The nanobody covers a face of β-strands and reaches across to the neighboring helices on its target, a PqqD family peptide modification chaperone from an Actinomycetes bacterium. All structures and outcomes here come from computation, with nothing measured at the bench.

Target sequence: MVIWSRAGNVLWRSVPGYLVLATDGGTPSEVFGSGSEVWELLQHPVETEALVTALAEAYSTTVELVRPAVERLLEQLLAGGYVEQTG

Starting nanobody, the first working design: QVQLQESGGGLVQAGSSLRLACAATGSISSLKAMGWYRQAPGKQRGMVAIILSDGSTLYADSVKGRFTISRDNAKNTVYLQMNSLKPEDTATYYCHAVRSRGPLLGDDGDAYWGQGTQVTVSS

The two are predicted to dock like this:
Amino acid sequence: MVIWSRAGNVLWRSVPGYLVLATDGGTPSEVFGSGSEVWELLQHPVETEALVTALAEAYSTTVELVRPAVERLLEQLLAGGYVEQTG
Amino acid sequence: QVQLQESGGGLVQAGSSLRLACAATGSISSLKAMGWYRQAPGKQRGMVAIILSDGSTLYADSVKGRFTISRDNAKNTVYLQMNSLKPEDTATYYCHAVRSRGPLLGDDGDAYWGQGTQVTVSS
Repeated sequence: MVIWSRAGNVLWRSVPGYLVLATDGGTPSEVFGSGSEVWELLQHPVETEALVTALAEAYSTTVELVRPAVERLLEQLLAGGYVEQTG
Repeated sequence: QVQLQESGGGLVQAGSSLRLACAATGSISSLKAMGWYRQAPGKQRGMVAIILSDGSTLYADSVKGRFTISRDNAKNTVYLQMNSLKPEDTATYYCHAVRSRGPLLGDDGDAYWGQGTQVTVSS
């Protein structure tokens, strides 16, 4: 069970379909599509499976189709220092 | 499908001001953000300021309080007001725009860049 949360000191702005994130002194990351919805769900600590399930429901699709894209995005956000994981 | 045209660069002395403009034409109704990046010789291109379609803004720490990004929606033009210029601001300034291809997970975006305008700040 992996729990994800936003890292501290992340500057961000979003509109539907677009998210820009930056840390102190870092190059900003631009995230397209439903990445802004993933970021919204991360307002509170959340398990990977809860994220996948919420997005699958929102897009009327299966968890199997959504999971790889969500996991890839979370890995990218972790690598950029925008999220933390526990568990 | 989106063309970006920068203007307003030049050679100025430290402490001066400049105003850059970037006009967007083409398929611009779906743009999610526009902004300015800069690149000095030997350095990576870095963000200066971004303005999103809802009017919210993000600035690099090095320019906060000196630079202001704004947009004229009627002209589809983004401006960068650069005050209290320093030699360290010397760079090629690039207009940047992005659009989302769709709202779905896995949908990508398109990034567009202008050709750049030179800003040189002498001591």

Numbering runs sequentially along each chain, not by an antibody scheme. Edits are always in the binder, and target residues are labeled as such.

## Variant 1: L52T/P103F

L52 in CDR2 packs against target R13, S14, V15 and Y18, while P103 in CDR3 makes backbone hydrogen bonds to target S34 and Y59. For this variant, the predicted strength of binding shrinks sharply. No reliable pose emerges, and either edit could be responsible.

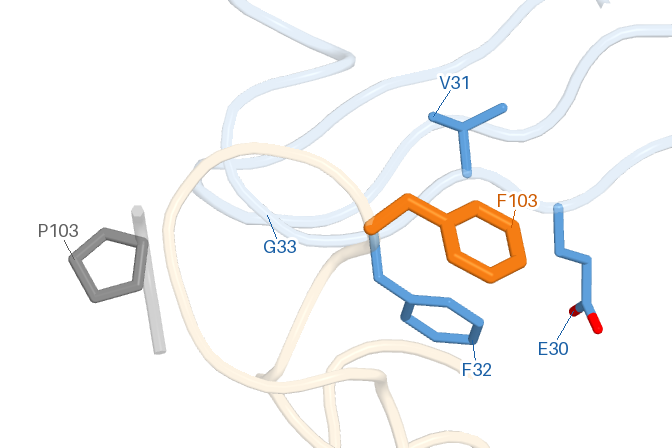
P103F superimposed near target E30, F32 and G33, with the old side chain gray, the new one orange and the target blue. Each close-up shows one of several predicted models, with close polar atoms joined by dashes; only those that persist from model to model count as bonds in the text.

## Variant 2: L52I

Here only L52 changes, in its seat against target R13, S14, V15 and Y18. The edit appears to impair modeled binding. Isoleucine keeps three partners but loses target S14, and binder K32 comes off target V15. The two side chains are equally hydrophobic, so branching next to the backbone probably fits less well.

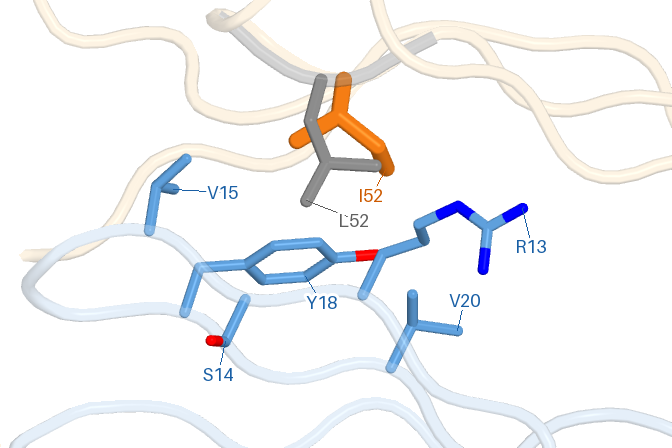
L52I beside target R13, S14, V15 and Y18.

## Variant 3: S56R/G102I

S56 only grazes target R13, and G102 grazes target G33. The variant loses much of its predicted affinity and has no dependable pose. Arginine could repel target R13, or isoleucine could restrict CDR3, but neither is tested alone.

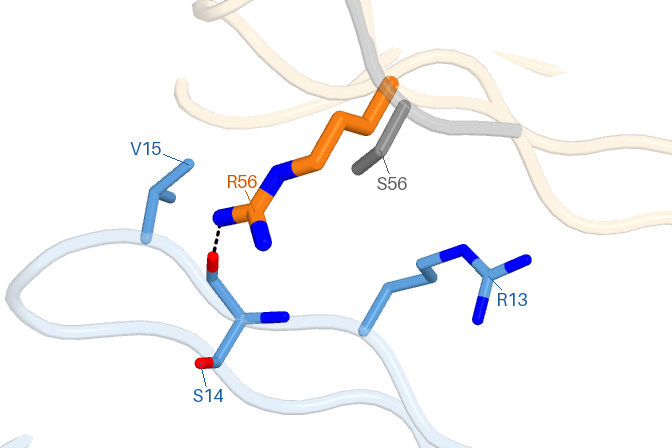
S56R near target R13, S14 and V15.

## Variant 4: L52P/T57N

L52 lies on the target strand carrying R13, to which T57 makes a backbone hydrogen bond. The takeaway is that computed binding deteriorates badly. The placement becomes uncertain, perhaps because proline removes leucine's reach and constrains CDR2.

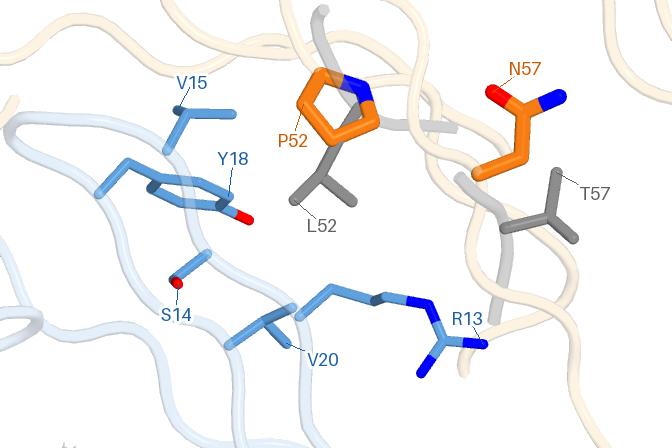
L52P/T57N beside target R13, V15 and Y18.

## Variant 5: A33V/L58Y/D107L

A33 packs on target Y18, L58 rests on target L11, R13 and V20, and D107 brushes target F32 and G33. This variant is predicted to associate far less readily than the working design. With no trustworthy pose, crowding at 33 or 58 is only a guess, and D107L cannot be judged separately.

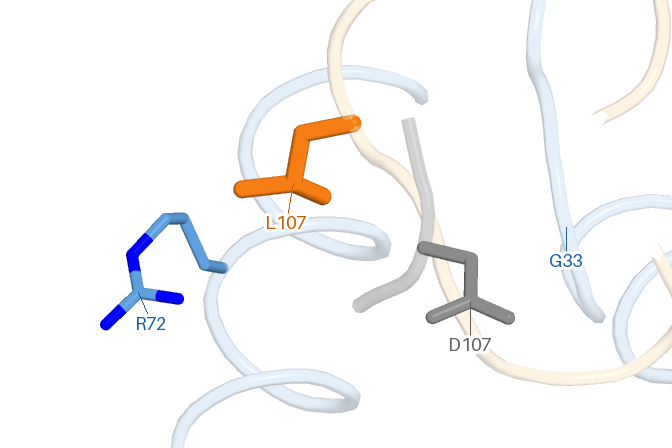
D107L superimposed near target G33 and R72.

## Variant 6: L52Y/L104N

L52 contacts target R13 through V15 and Y18, while L104 leans on target Y59. Predicted binding strength falls steeply, and no clear pose forms. Tyrosine may be too bulky for leucine's seat, though the second edit clouds that reading.

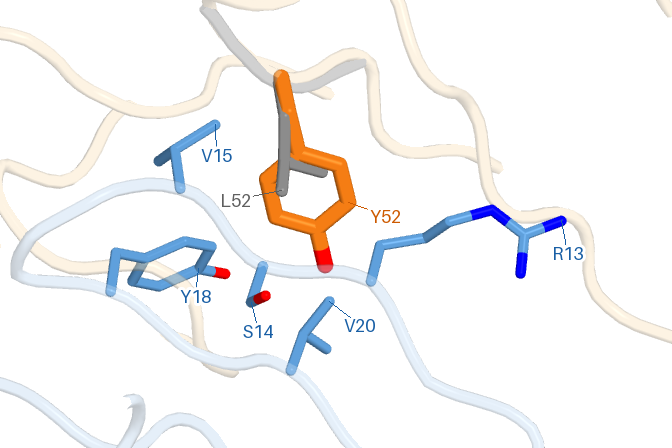
L52Y superimposed on target R13, V15 and Y18.

## Variant 7: I50P

I50 in CDR2 makes only glancing contact with target V20. This edit appears to enhance modeled binding, so it enters the working design.

P50 packs on target V20 and the pose shifts. Framework Y37 gains a hydrogen bond to target E30, and framework M47 packs on target V20 and E30. In exchange, P103 and L105 lose their backbone hydrogen bonds to the target. A more compact residue plausibly lets the framework settle closer.

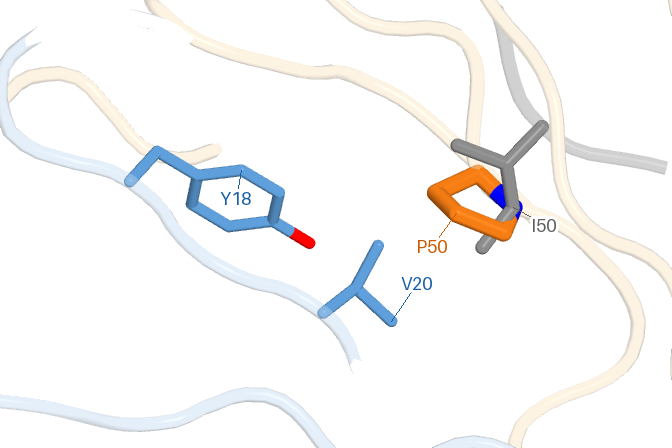
I50P next to target Y18 and V20.

## Variant 8: L52I/L58Q

L52 keeps its usual partners, and L58 now covers target L11, R13, V20, L21 and P28. The variant suffers a large loss of predicted affinity, without a convincing pose. L52I was already unfavorable alone, and a polar amide on this largely nonpolar patch may add to the cost.

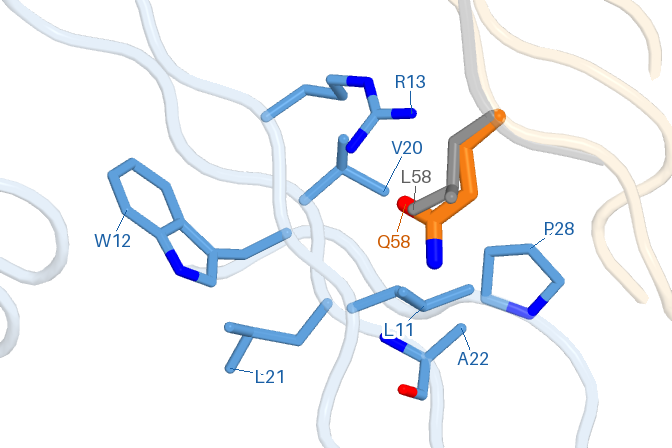
L58Q superimposed near target L11, R13, V20 and P28.

## Variant 9: L52Y/S53R

L52 packs on target V15 and its neighbors, whereas S53 just skims V15. The upshot is that computed binding deteriorates severely, with no settled pose. Both variants containing L52Y fare this way, which suggests crowding without isolating it.

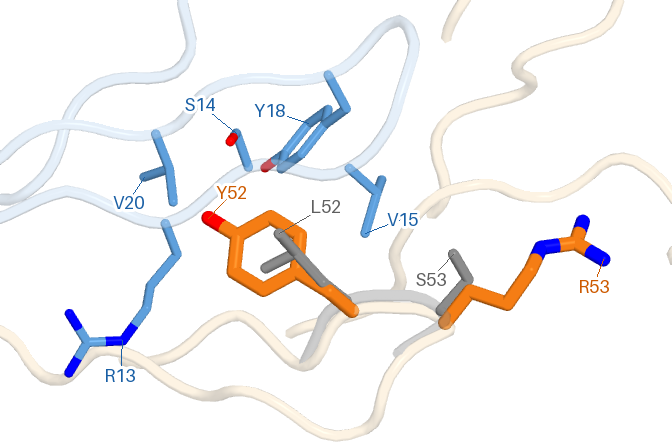
L52Y/S53R superimposed near target R13, V15 and Y18.

## Variant 10: P50V/L104N/L105F

P50 sits on target V20, L104 now touches target V66, and L105 has no consistent partner. This variant is expected to associate more readily than the working design, and all three edits are kept.

V50 holds on to target V20, and N104 only brushes target Y59. F105 packs against target S34, Y59, L65, V66 and A69. Binder L58 also gains target W12, and binder H96 packs on target E30. An aromatic ring filling the mostly hydrophobic helical patch is the likeliest explanation, although the edits arrive together.

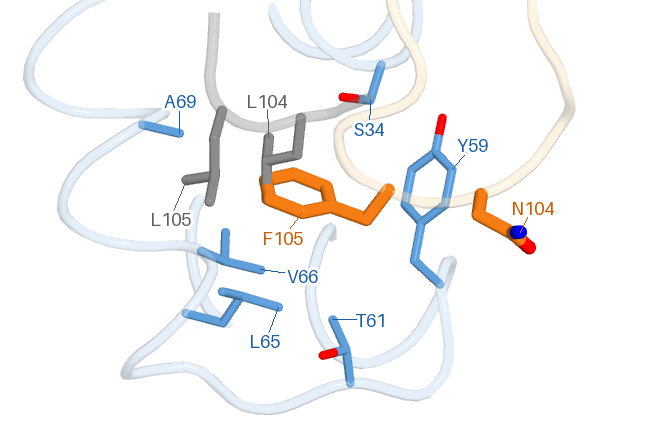
L104N/L105F superimposed near target S34, Y59, L65, V66 and A69.

## Variant 11: S53N/D54W/V98H

S53 skims target V15, D54 packs on it, and V98 in CDR3 rests against target Y18 and F32. Predicted binding strength drops greatly, leaving no credible pose. Tryptophan's bulk or histidine's polarity between two aromatics could be the cause.

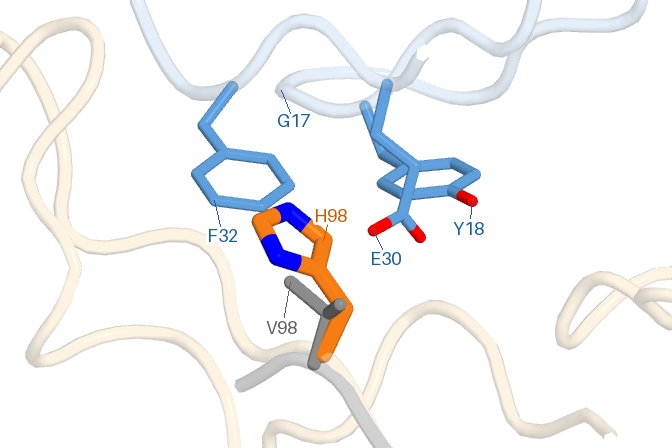
V98H superimposed near target Y18, E30 and F32.

## Variant 12: N104D/F105W

N104 lightly touches target Y59, and F105 fills the helical patch. In the model, this pair appears to impair binding heavily.

D104 makes only marginal contacts. W105 keeps target Y59, L65 and A69 and gains a backbone hydrogen bond to target S34, but loses target V66. Farther away, Y37 loses its bond to target E30, and M47 leaves target V20 and E30. The larger ring may tilt the binder, though the new charge could also matter.

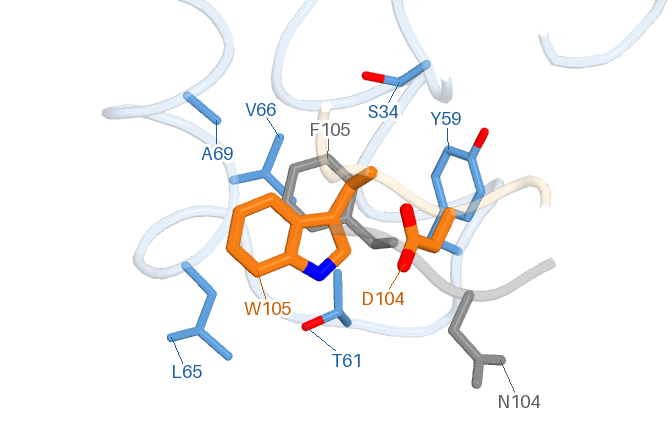
N104D/F105W near target S34, Y59, L65 and V66.

## Variant 13: L52M

L52 still lies against target R13, S14, V15 and Y18. The variant gives up a great deal of predicted affinity. Methionine retains all four partners and adds target V20, yet Y37 and M47 lose the same framework contacts as in variant 12. The longer side chain may nudge the framework away, so a local gain can mislead.

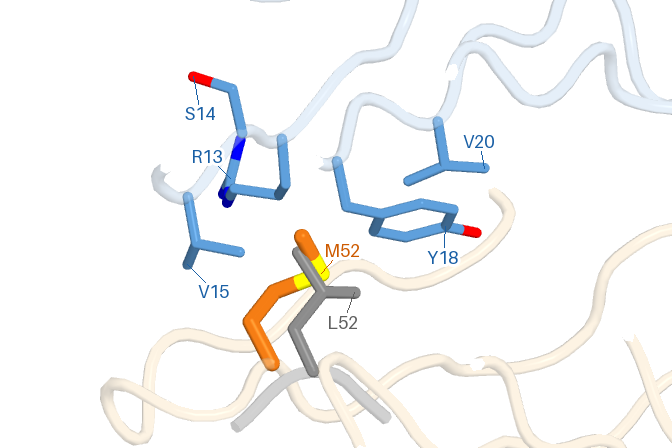
L52M beside target R13, V15, Y18 and V20.

## Variant 14: D107M/G109A

D107 hovers by target G33 and S34, and G109 by target F32, both with little contact. The takeaway here is that computed binding improves, and both edits carry forward.

M107 packs on target G35, A69, V70 and L73, while A109 packs on target F32. Binder G106 gains a backbone-to-backbone hydrogen bond with target S34, and binder A60 meets target P28. A flexible nonpolar chain should suit these helices better than a carboxylate, but alanine's new methyl may share the credit.

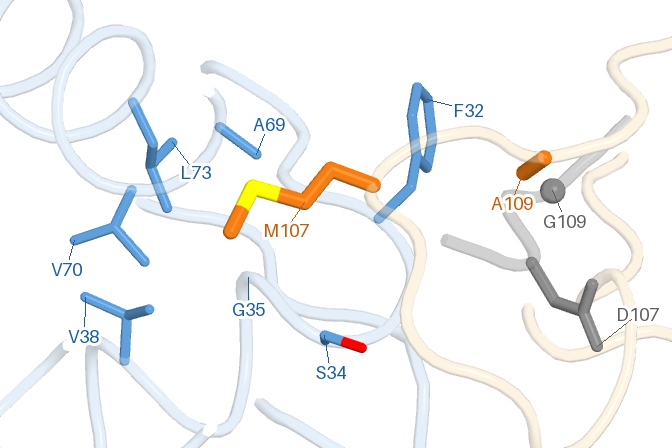
D107M/G109A superimposed near target F32, G35, A69, V70 and L73.

## Variant 15: L58I/F105Y

L58 spans target L11, W12, R13, V20 and P28, and F105's patch now includes target L55. The variant is predicted to associate much less readily than the working design, and its pose is unresolved. Both edits look conservative, but altered branching or a buried hydroxyl could spoil a close fit.

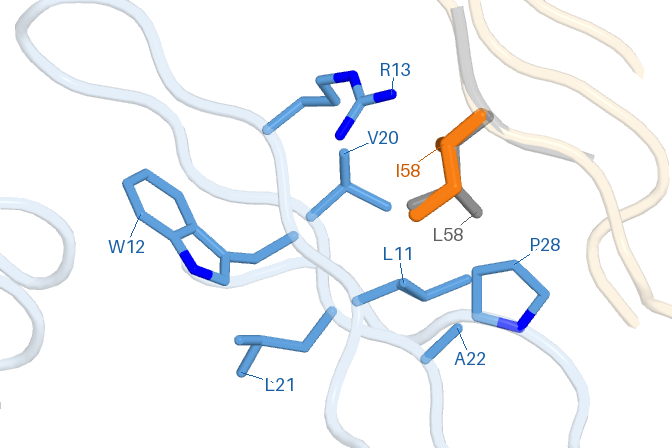
L58I near target L11, W12, R13, V20 and P28.

## Variant 16: L52I/F105L/D108Y

L52 occupies the strand face, F105 sits among the helices, and D108 grazes target F32 and G33. Expected binding strength shrinks drastically, with no firm pose. The variant repeats the unfavorable L52I and removes the ring at 105, so it says little about D108Y.

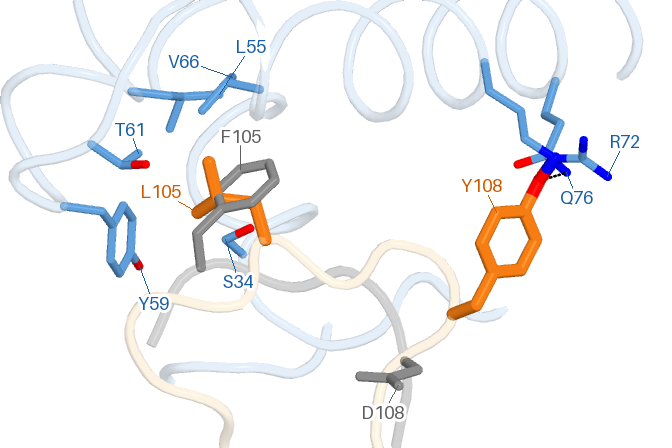
F105L/D108Y near target L55, Y59, V66 and R72.

## Variant 17: G106D

G106 hydrogen-bonds through its backbone to target S34. This edit appears to impair modeled binding greatly. D106 loses those bonds and merely brushes target F32 and G33, while F105 slips off target L65. Glycine probably permits a close approach or backbone shape that aspartate cannot match.

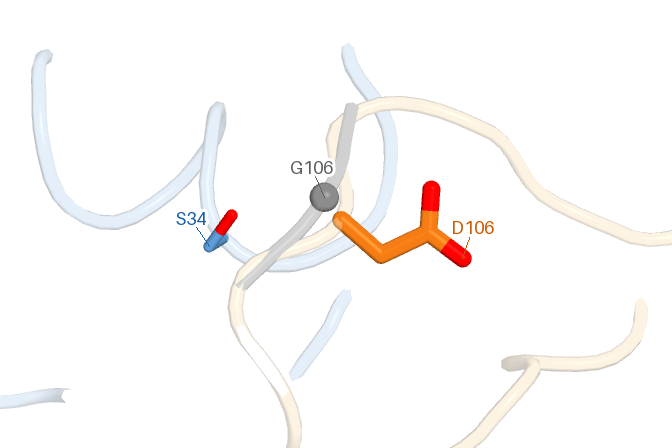
G106D next to target S34.

## What this target wants

The best design is variant 14, which carries I50V/L104N/L105F/D107M/G109A and is predicted to bind far better than the start, with a confidently modeled interface.

Final sequence: QVQLQESGGGLVQAGSSLRLACAATGSISSLKAMGWYRQAPGKQRGMVAVILSDGSTLYADSVKGRFTISRDNAKNTVYLQMNSLKPEDTATYYCHAVRSRGPNFGMDADAYWGQGTQVTVSS

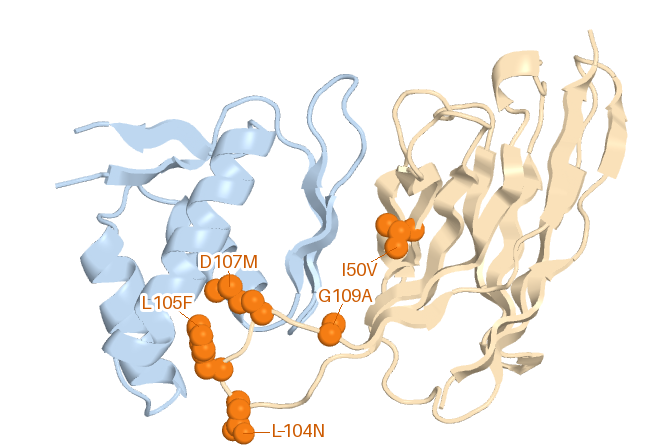
The final complex, with the target pale blue, the binder pale orange and side chains that differ from the start as orange spheres.

On the strands, the predictions favor closely fitted aliphatic residues. Keep leucine at binder 52, where isoleucine and methionine each cost predicted affinity alone. Leucine also looks safest at 58, though it was only changed alongside other edits. Use compact valine or proline at 50 against target V20, and preserve the contacts of binder Y37, M47 and H96 with target E30. Binder A33 and V98 cover target Y18, and T57's backbone holds target R13.

Toward the helices, the predictions favor phenylalanine at 105, glycine at 106 for backbone bonding to target S34, methionine at 107 and alanine at 109 against target F32. Of these, only 106 is tested alone. Avoid aspartate there, be wary of larger or more polar rings at 105, and distrust any edit that adds a local contact while pulling the framework off target V20 and E30.